# A Nanobody Against a Bacterial Transferase, Replacement by Replacement

The target was a transferase from Alphaproteobacteria, possibly one domain of a longer protein. The binder was a nanobody, a single antibody domain that reaches its target through three loops, CDR1 to CDR3. Residues are numbered sequentially along each chain, not by an antibody scheme.

Target sequence: MIRITPGLLQTLTAKGVECHLTADKDHVSPNACFEPPCGVKRLDFMHSSRLGAFSYGVSGFVSETTIGRYVSMGEMVQIGRGAHPILWMSTSPFFYAYGGGMFGVGHDFPDADRYHAFRPGPPGTIPVRNPRTMPDVLVATEIGHDVWVGHGAFIGQGVKVGNGAVVAGHSVVVKDVPDYAIVAGNPAEIKGFRFGPKQIAALLELEWWNYAPWQLEGVPFGEIDAAIARLQQIVPHLSRYEPGWVRVGDLSP

Starting nanobody: QVQLVESGGGSVQAGGSLRLSCVASGDTFKLRTMGWFRQAPGKEREGVAALSTDDGTTYYADSVKGRFTVSLDNAKNTVYLQMNSLKPEDTALYYCAATRLRYYPSLDPEWYSYWGQGTQVTVSA

Computed backbone of the complex, before any changes:
Amino acid sequence: MIRITPGLLQTLTAKGVECHLTADKDHVSPNACFEPPCGVKRLDFMHSSRLGAFSYGVSGFVSETTIGRYVSMGEMVQIGRGAHPILWMSTSPFFYAYGGGMFGVGHDFPDADRYHAFRPGPPGTIPVRNPRTMPDVLVATEIGHDVWVGHGAFIGQGVKVGNGAVVAGHSVVVKDVPDYAIVAGNPAEIKGFRFGPKQIAALLELEWWNYAPWQLEGVPFGEIDAAIARLQQIVPHLSRYEPGWVRVGDLSP
Amino acid sequence: QVQLVESGGGSVQAGGSLRLSCVASGDTFKLRTMGWFRQAPGKEREGVAALSTDDGTTYYADSVKGRFTVSLDNAKNTVYLQMNSLKPEDTALYYCAATRLRYYPSLDPEWYSYWGQGTQVTVSA
């Protein structure tokens, strides 16, 4: 984790990355990557997380998650959170956190030396039934393009959210979400799809999110069938928008 | 821009086996689900088996579970349907289908965009 400085914020802003994290207080992963222009705002980016162009989130937590283009995320989203092992003897991290020393405590309590020395065992030696539920192991989470993640939504570690999906506010998503599906609830379930199958197939083939908004000028954005027809006419003649990536660890402090 | 070509159909006696093949060509890069459908005379088209190309997850209609196996050879862009313990009720025109829809492997033909022309399977009593 790199501490955010006023200089880092200025550099991110100049490179097309809006960041509202607090200088000299908040941290960001050196492996975080941003495709300009995008809005980090008050999102905490952990590990090798990525945010695509024209995407933003208002606030919350993102860990080891690839986020596509044109994604909208509300306040207090929780993305890529791991689970505790419910099929083990205990759900306690004392029995799977191989680094030890879970608490920032001193030595003036009973058996403190045994506490500080305890380790559950070498990493990767504990057998698991499902690798996606492996505790203390990073599993990549994926959010596609043109996804709307509502306020307060939870998206579990390793979940894949398809292109164009809608995750309703305060939903708890623990299963993969199909392209263009609308999911809601705890646990989240498919409530419907944004469009019919032919419209979805056309949008997935077009991959219009490979282009910047100014390249799509003249598309009737509010009328889906007319928009698809216009995109089919223009997309074969467009060059992909490729602004490159800003990796935090490559920036001068 | 995707072409699907089925083969391996034919006539067999009840209790026999057949292996269907479906070769995908053209713009196949983002085909996320491939499936087998069938249509008997006078009946609607129904899903038989499907496979997610992302993680290999398979889905089967209840009528074929334990008898049919769907598999994929990524190197050849070919999906297979191994049909064992065939019954006269399995007689149908078998279609290969594909969709770019991710994370929803389905036996519902509505969600499939690309279709082969079909291969006939006939099972004699």

The structures here were modelled and the effects on binding estimated from them; nothing was tested in the laboratory.

In the starting model, CDR3 did most of the work. Arg102 paired its charge with the target's Glu142 and Asp179, and its main chain hydrogen-bonded to Asp179. Tyr103 lay against target residues Lys160, Gly162, Asp176 and Val177 and hydrogen-bonded to Glu142. Tyr104 met Pro178 and Phe193, while Trp111 covered Phe193, Pro197 and Ile200. At the edge, Tyr114 hydrogen-bonded to Glu205 and CDR1's Lys30 formed a salt bridge with Glu207. Asp27, also in CDR1, sat near Glu205, an unfavorable pairing of two negative charges.

Each variant below was built on the best design so far, called the parent.

## Leucine 101 to phenylalanine, tyrosine 103 to lysine, glutamate 110 to aspartate

All three positions were in CDR3. In the parent, Leu101 rested on the target's Asp179, Glu110 touched Pro197, and Tyr103 made the broad contact described above.

The variant was predicted to bind far worse, and the parent stayed. The model found no reliable placement for it, so there were no new contacts to read. Lysine 103 may have contributed, since it brought a positive charge towards the target's Lys160 and gave up an aromatic ring.

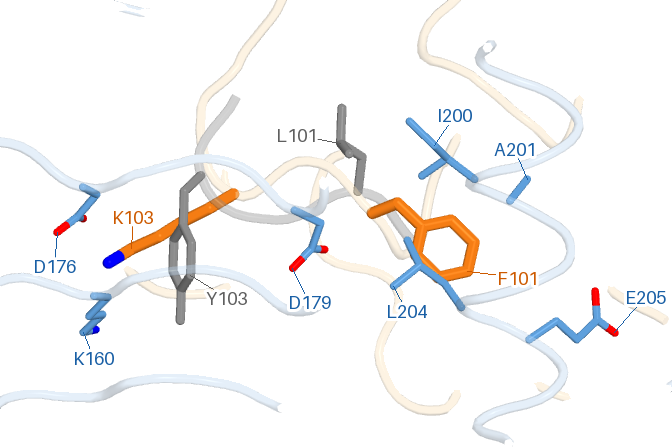
Leucine 101 to phenylalanine and tyrosine 103 to lysine, laid onto the parent's pose (old side chains gray, new ones orange, target residues blue), near Lys160, Asp176, Asp179, Ile200, Ala201, Leu204 and Glu205. Only one of the repeated predictions is pictured each time, with dashes for its possible hydrogen bonds; the text follows the consensus of the predictions, so the two can differ.

## Arginine 102 to leucine

This single replacement tested the CDR3 arginine whose side chain paired with target residues Glu142 and Asp179 and whose main chain also bonded to Asp179.

Predicted affinity decreased sharply, and the parent was kept. The model no longer settled on a binding arrangement. Leucine is uncharged and cannot form a salt bridge with either acid, which probably explains much of the loss.

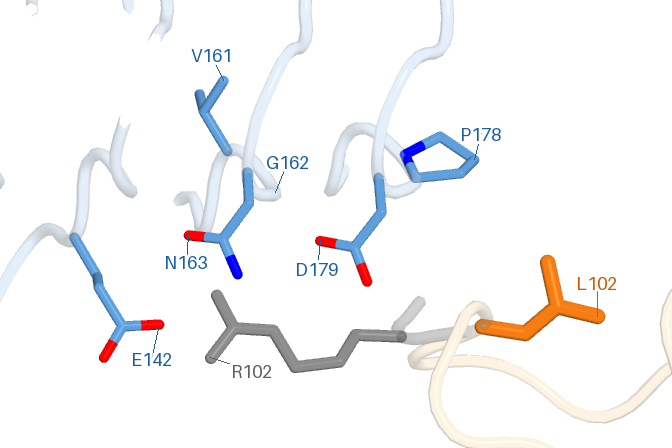
Arginine 102 to leucine, laid onto the parent's pose, with target residues Glu142, Val161, Gly162, Asn163, Pro178 and Asp179.

## Arginine 102 to tyrosine, tyrosine 103 to serine, tyrosine 114 to phenylalanine

Here Arg102 changed again, along with its neighbor Tyr103 and with Tyr114, near the end of CDR3, which hydrogen-bonded to the target's Glu205.

The variant scored far below the parent and was set aside, again without a dependable pose. The set removed a positive charge facing acids, a large aromatic surface and a hydroxyl group. Any of these could have hurt, and the combination does not say which did.

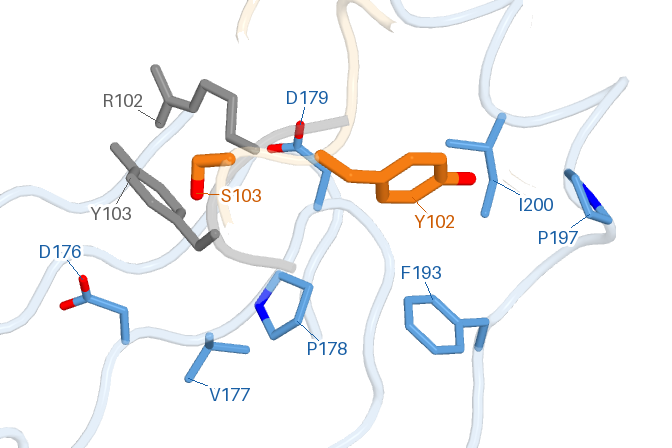
Arginine 102 to tyrosine and tyrosine 103 to serine, laid onto the parent's pose, with target residues Asp176, Val177, Pro178, Asp179, Phe193, Pro197 and Ile200.

## Tyrosine 104 to leucine

Tyr104, in the middle of CDR3, lay against the target's Pro178 and Phe193. This was the only replacement.

It was computed to be favorable, and the variant became the new parent. Leu104 touched the same two residues only lightly. Elsewhere, Lys30 moved its salt bridge from Glu207 to Glu205, Arg100 gained a hydrogen bond to the main chain of Leu204, and Tyr114 lost its bond to Glu205. Leucine is greasy enough for a proline and a phenylalanine, but the contacts do not clearly explain the gain.

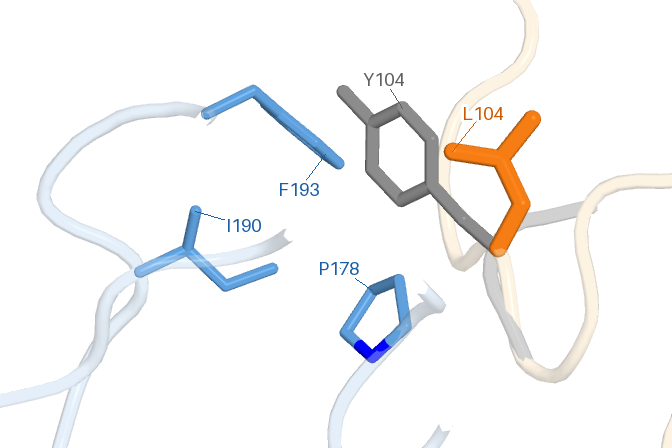
Tyrosine 104 to leucine, with target residues Pro178, Ile190 and Phe193.

## Aspartate 55 to glycine, leucine 101 to valine, arginine 102 to tyrosine

Asp55, in CDR2, formed a salt bridge with the target's Lys160 but also sat near the negative Asp176. Leu101 rested on Asp179. Arg102 kept its bonds to Glu142 and Asp179 and now also hydrogen-bonded to Asn163.

The variant was predicted to bind worse, though this time with a readable pose, and the parent stood. Gly55 made no lasting contact, although the binder's Asp54 took over the pairing with Lys160. Val101 made only light contacts. Tyr102 kept the main-chain bonds to Asp179 and reached Lys160 and Asp176, but Tyr103 lost its bond to Glu142 and its contact with Lys160 and Gly162. The lost charge pairing at position 102 is a likely contributor.

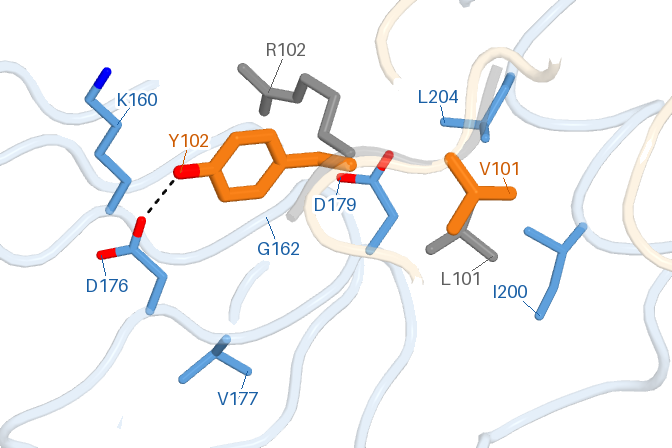
Leucine 101 to valine and arginine 102 to tyrosine, with target residues Lys160, Gly162, Asp176, Val177, Asp179, Ile200 and Leu204.

## Arginine 32 to tyrosine, proline 105 to leucine, proline 109 to alanine

Arg32 in CDR1 and Pro109 in CDR3 had no lasting contact with the target. Pro105, also in CDR3, touched the target's Ile190.

Predicted affinity increased, and all three replacements were retained in a new parent. None of the new side chains held a lasting contact of its own; Leu105 even gave up Ile190. Around them, Lys30 returned to Glu207, Leu104 settled more firmly against Pro178, and Asp55 no longer crowded Asp176. Arg100 lost its bond to Leu204's main chain. The contacts do not show which replacement helped.

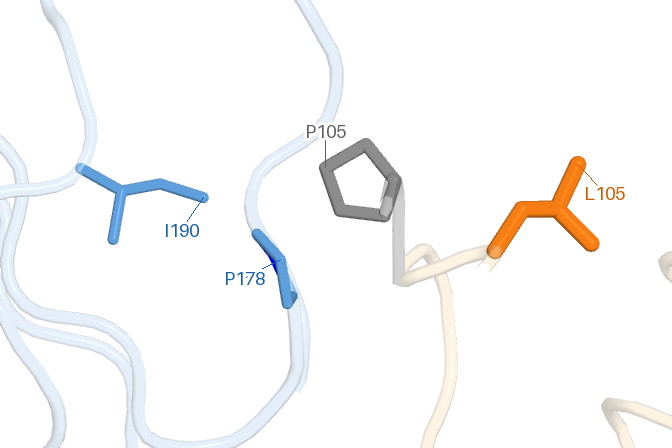
Proline 105 to leucine, with target residues Pro178 and Ile190.

## Leucine 104 to valine, tryptophan 111 to valine, serine 113 to leucine

Leu104 and Trp111 both faced the target's greasy surface: the first at Pro178 and Phe193, the second at Phe193, Pro197 and Ile200. Ser113 made slight contact with Ala201.

The combination is expected to reduce affinity severely, and the parent was unchanged. No trustworthy pose emerged. Valine is much smaller than tryptophan, so lost coverage at position 111 is a reasonable suspect.

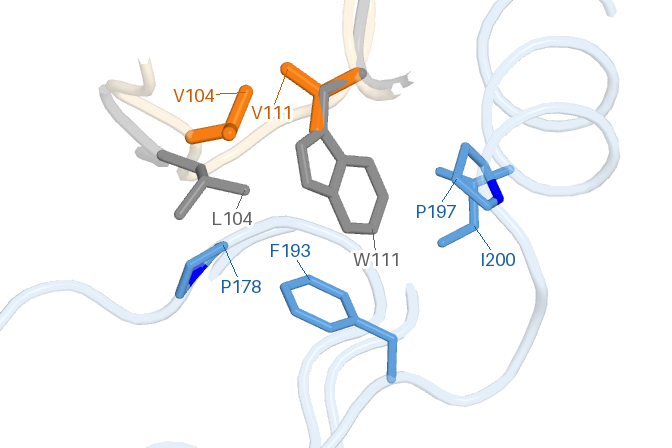
Leucine 104 to valine and tryptophan 111 to valine, laid onto the parent's pose, with target residues Pro178, Phe193, Pro197 and Ile200.

## Leucine 101 to proline, arginine 102 to glycine, leucine 104 to phenylalanine

Leu101 now lay against the target's Leu204. Arg102 bonded to Asn163 and paired with Asp179, and Leu104 covered Pro178 and Phe193.

This variant scored far below the parent, which was retained, and its placement could not be trusted. Glycine has no side chain with which to answer Asp179's charge, a probable part of the problem.

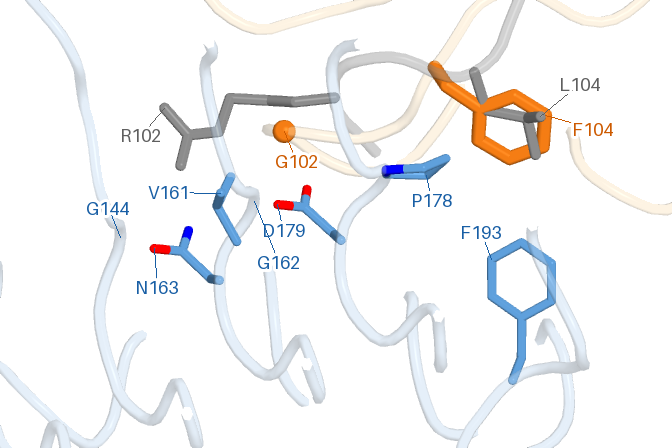
Arginine 102 to glycine and leucine 104 to phenylalanine, laid onto the parent's pose, with target residues Gly144, Val161, Gly162, Asn163, Pro178, Asp179 and Phe193.

## Leucine 101 to tyrosine, tyrosine 103 to phenylalanine, leucine 104 to threonine

Three neighboring CDR3 residues changed. Leu101 touched the target's Leu204; Tyr103 lay along Lys160, Val161, Gly162, Asp176 and Val177; Leu104 met Pro178 and Phe193.

The set was computed to be strongly unfavorable and was dropped, with no convincing pose. Threonine is more polar than leucine and so a poorer match for proline and phenylalanine, but the three effects cannot be separated.

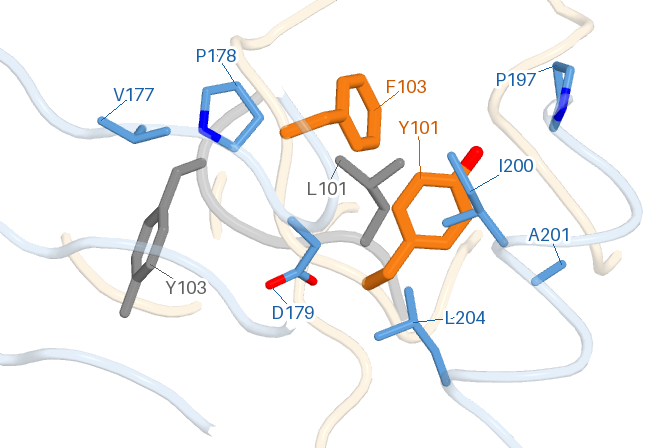
Leucine 101 to tyrosine and tyrosine 103 to phenylalanine, laid onto the parent's pose, with target residues Val177, Pro178, Asp179, Pro197, Ile200, Ala201 and Leu204.

## Arginine 102 to phenylalanine, tyrosine 103 to isoleucine, tryptophan 111 to tyrosine

These replacements struck three major CDR3 contacts at once: Arg102 with Asp179 and Asn163, Tyr103 with the strip from Lys160 to Val177, and Trp111 with Phe193, Pro197 and Ile200.

Predicted affinity fell steeply, the modelled pose was unreliable, and the parent remained. Phenylalanine cannot replace arginine's charge, which probably mattered beside Asp179.

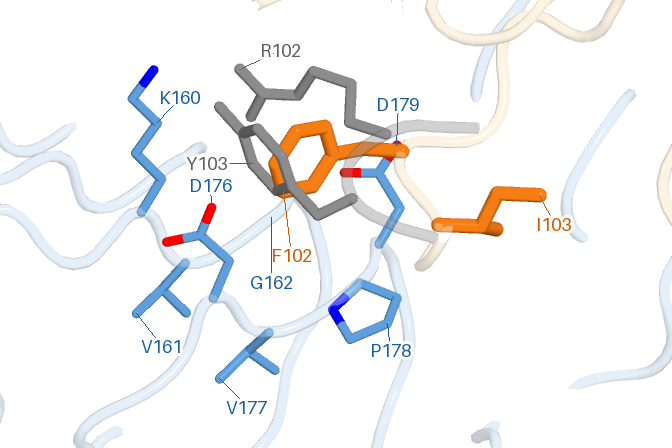
Arginine 102 to phenylalanine and tyrosine 103 to isoleucine, laid onto the parent's pose, with target residues Lys160, Val161, Gly162, Asp176, Val177, Pro178 and Asp179.

## Tyrosine 103 to leucine, leucine 104 to glutamate, tyrosine 114 to arginine

Tyr103 and Leu104 held the same contacts as before, while Tyr114 now only grazed the target's Glu205.

The variant was predicted to bind far worse, and the parent was left in place. No firm pose was available to show whether Arg114 reached Glu205, an opposite charge. Glu104, however, would have set a negative charge against a greasy patch, a likely penalty.

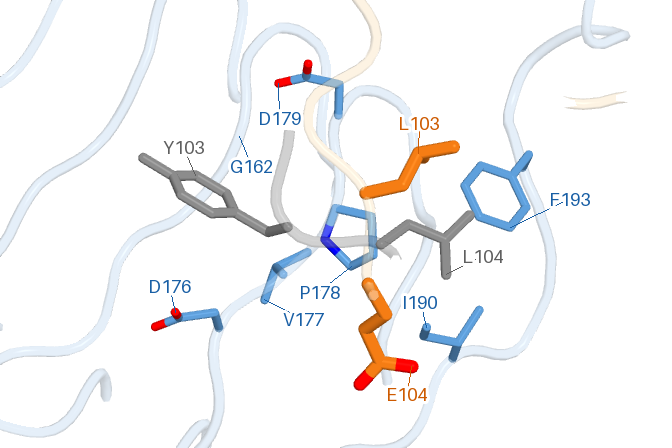
Tyrosine 103 to leucine and leucine 104 to glutamate, laid onto the parent's pose, with target residues Gly162, Asp176, Val177, Pro178, Asp179, Ile190 and Phe193.

## Lysine 30 to serine, arginine 102 to leucine, glutamate 110 to leucine

Lys30 formed a salt bridge with the target's Glu207, Arg102 did so with Asp179, and Glu110 touched Pro197.

A large drop in predicted affinity followed, and the variant was discarded without a usable pose. Two positive charges that had faced acidic target residues were gone, which plausibly weakened the interface.

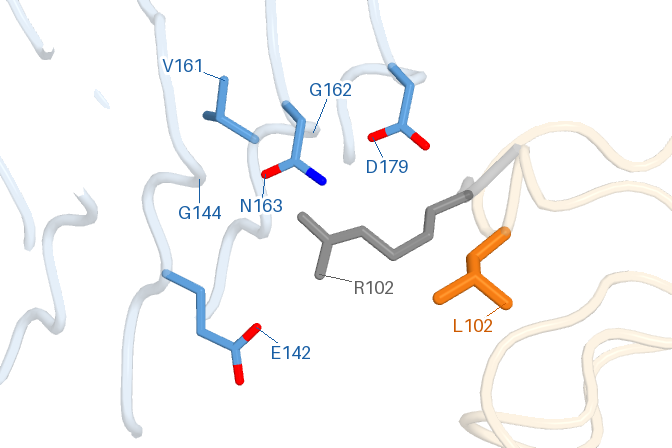
Arginine 102 to leucine, laid onto the parent's pose, with target residues Glu142, Gly144, Val161, Gly162, Asn163 and Asp179.

## Tryptophan 111 to leucine

Trp111 was changed alone. Its broad aromatic side chain covered the target's Phe193, Pro197 and Ile200.

This one replacement is expected to reduce affinity greatly, and the parent kept its tryptophan. The model gave no dependable placement. Leucine is also greasy but considerably smaller, so it probably covered too little of this surface.

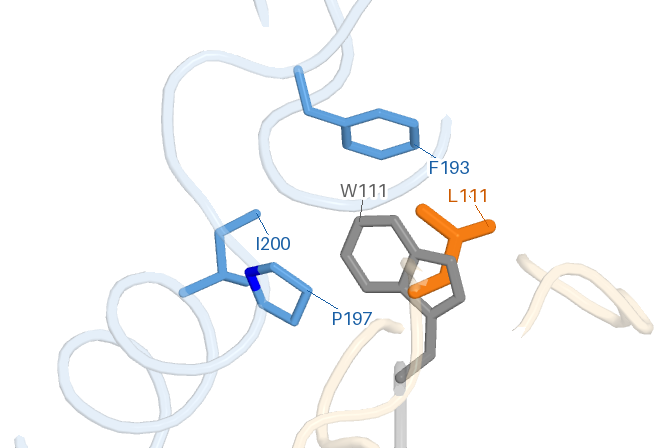
Tryptophan 111 to leucine, with target residues Phe193, Pro197 and Ile200.

## Tyrosine 103 to phenylalanine, serine 106 to threonine, glutamate 110 to glutamine

Tyr103 still lay along Lys160, Val161, Gly162, Asp176 and Val177 of the target, but no longer hydrogen-bonded to Glu142. Ser106 had no lasting contact, and Glu110 touched Pro197.

The variant was predicted to bind better and became the parent. Phe103 and Gln110 kept their predecessors' contacts, and Thr106 still made none. Arg102 exchanged its bond to Asn163 and its salt bridge with Asp179 for a salt bridge with Glu142. Phenylalanine preserved the aromatic ring, which may be why position 103 tolerated the change; the source of the gain remains unresolved.

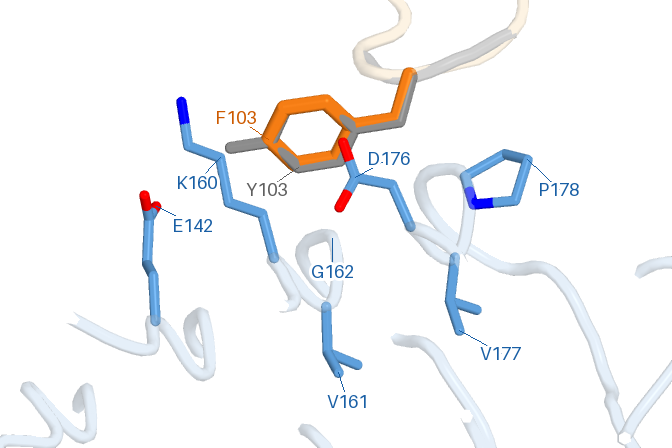
Tyrosine 103 to phenylalanine, with target residues Glu142, Lys160, Val161, Gly162, Asp176, Val177 and Pro178.

## Leucine 101 to glycine, leucine 104 to alanine, tyrosine 114 to phenylalanine

Leu101 lay against the target's Leu204, Leu104 against Pro178, and Tyr114 lightly touched Glu205.

The combination scored far below the parent, which was kept, and no secure pose was found. Glycine and alanine offer much less greasy surface than the two leucines, a likely cause of the decline.

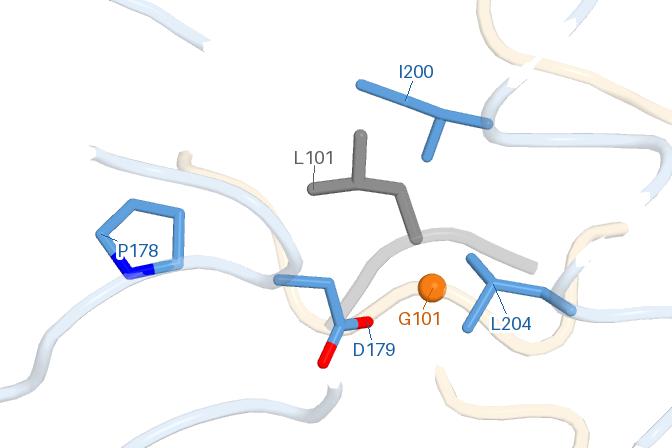
Leucine 101 to glycine, with target residues Pro178, Asp179, Ile200 and Leu204.

## Arginine 100 to proline, leucine 101 to asparagine, serine 113 to glycine

Arg100 made slight contact with the target's Asp179, Leu204 and Glu205, Ser113 with Ala201. Leu101 lay more firmly on Leu204.

The result was computed to be highly unfavorable, so the parent held, and the model's placement was too uncertain to interpret. Asparagine is polar where leucine had met another leucine, a mismatch that may have contributed.

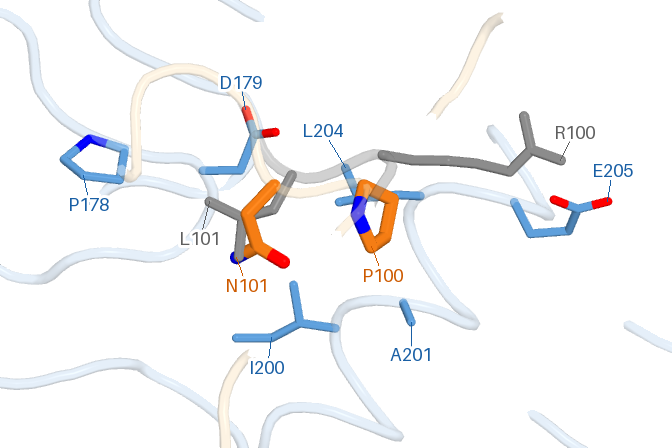
Arginine 100 to proline and leucine 101 to asparagine, with target residues Pro178, Asp179, Ile200, Ala201, Leu204 and Glu205.

## Lysine 30 to glutamine, leucine 101 to histidine, tyrosine 114 to isoleucine

Lys30 held its salt bridge with the target's Glu207, Leu101 its contact with Leu204, and Tyr114 its light touch on Glu205.

Predicted affinity decreased by a wide margin, and the parent was retained. The new contacts could be read here. His101 hydrogen-bonded to Asp179's main chain and touched Asp179, Phe193 and Ile200, while Asp54 paired with Lys160. Gln30, however, only brushed Glu207, and Ile114 held nothing. Losing lysine's charge may have hurt, but the contacts do not fully account for so large a drop.

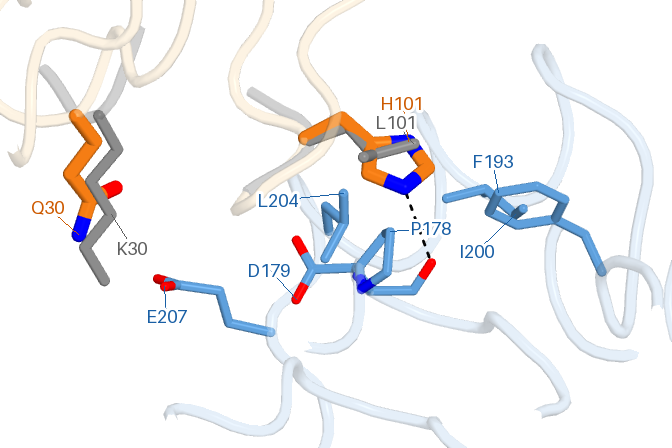
Lysine 30 to glutamine and leucine 101 to histidine, with target residues Pro178, Asp179, Phe193, Ile200, Leu204 and Glu207.

## The best design

The overall best was the parent carrying Tyr32, Phe103, Leu104, Leu105, Thr106, Ala109 and Gln110. It was predicted to bind far better than the starting nanobody, through a confidently modelled interface.

Best nanobody sequence: QVQLVESGGGSVQAGGSLRLSCVASGDTFKLYTMGWFRQAPGKEREGVAALSTDDGTTYYADSVKGRFTVSLDNAKNTVYLQMNSLKPEDTALYYCAATRLRFLLTLDAQWYSYWGQGTQVTVSA

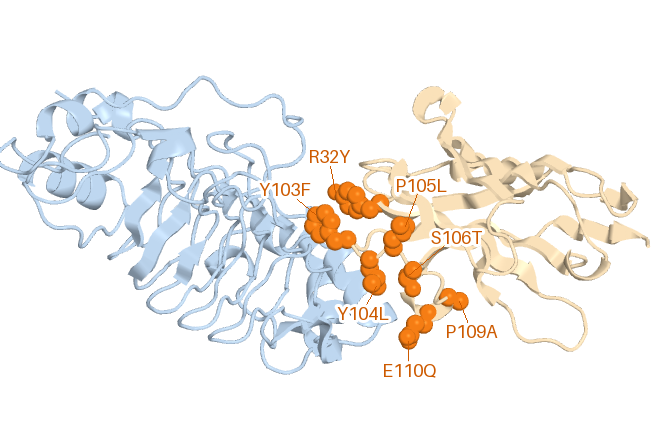
The whole complex, with the target in pale blue, the binder in pale orange and the side chains that differ from the start as orange spheres.

## What this target wants from a binder

The predictions favored a CDR3 that combined greasy contacts with well-placed positive charge. The clearest lessons came from single replacements. Position 111 favored tryptophan against the target's Phe193, Pro197 and Ile200; leucine alone was heavily penalized. Position 102 favored arginine beside Glu142 and Asp179; leucine alone was again costly, and every other uncharged substitute appeared in a losing set. Position 104 favored leucine over tyrosine near Pro178. Valine, phenylalanine, threonine, glutamate and alanine there all lost, but always in company.

Other lessons are less certain. Position 103 appeared to suit an aromatic ring: phenylalanine featured in one losing set and one winning set, whereas lysine, serine, isoleucine and leucine appeared only in losing ones. Leucine at 101, near Leu204, outlasted every alternative, though none was tried alone. Lysine at 30 suited acidic Glu207, and both uncharged substitutes fell in losing combinations. Glutamine at 110 was acceptable beside Pro197, while the value of Tyr114 was never isolated. The gains that came with changes at 32, 105, 106 and 109 cannot be assigned to any one of them.

For this surface, then, the predictions favor keeping Trp111 and Arg102, keeping leucine at 104, and treating with caution any change that shrinks the greasy contacts or removes positive charge facing the target's acids.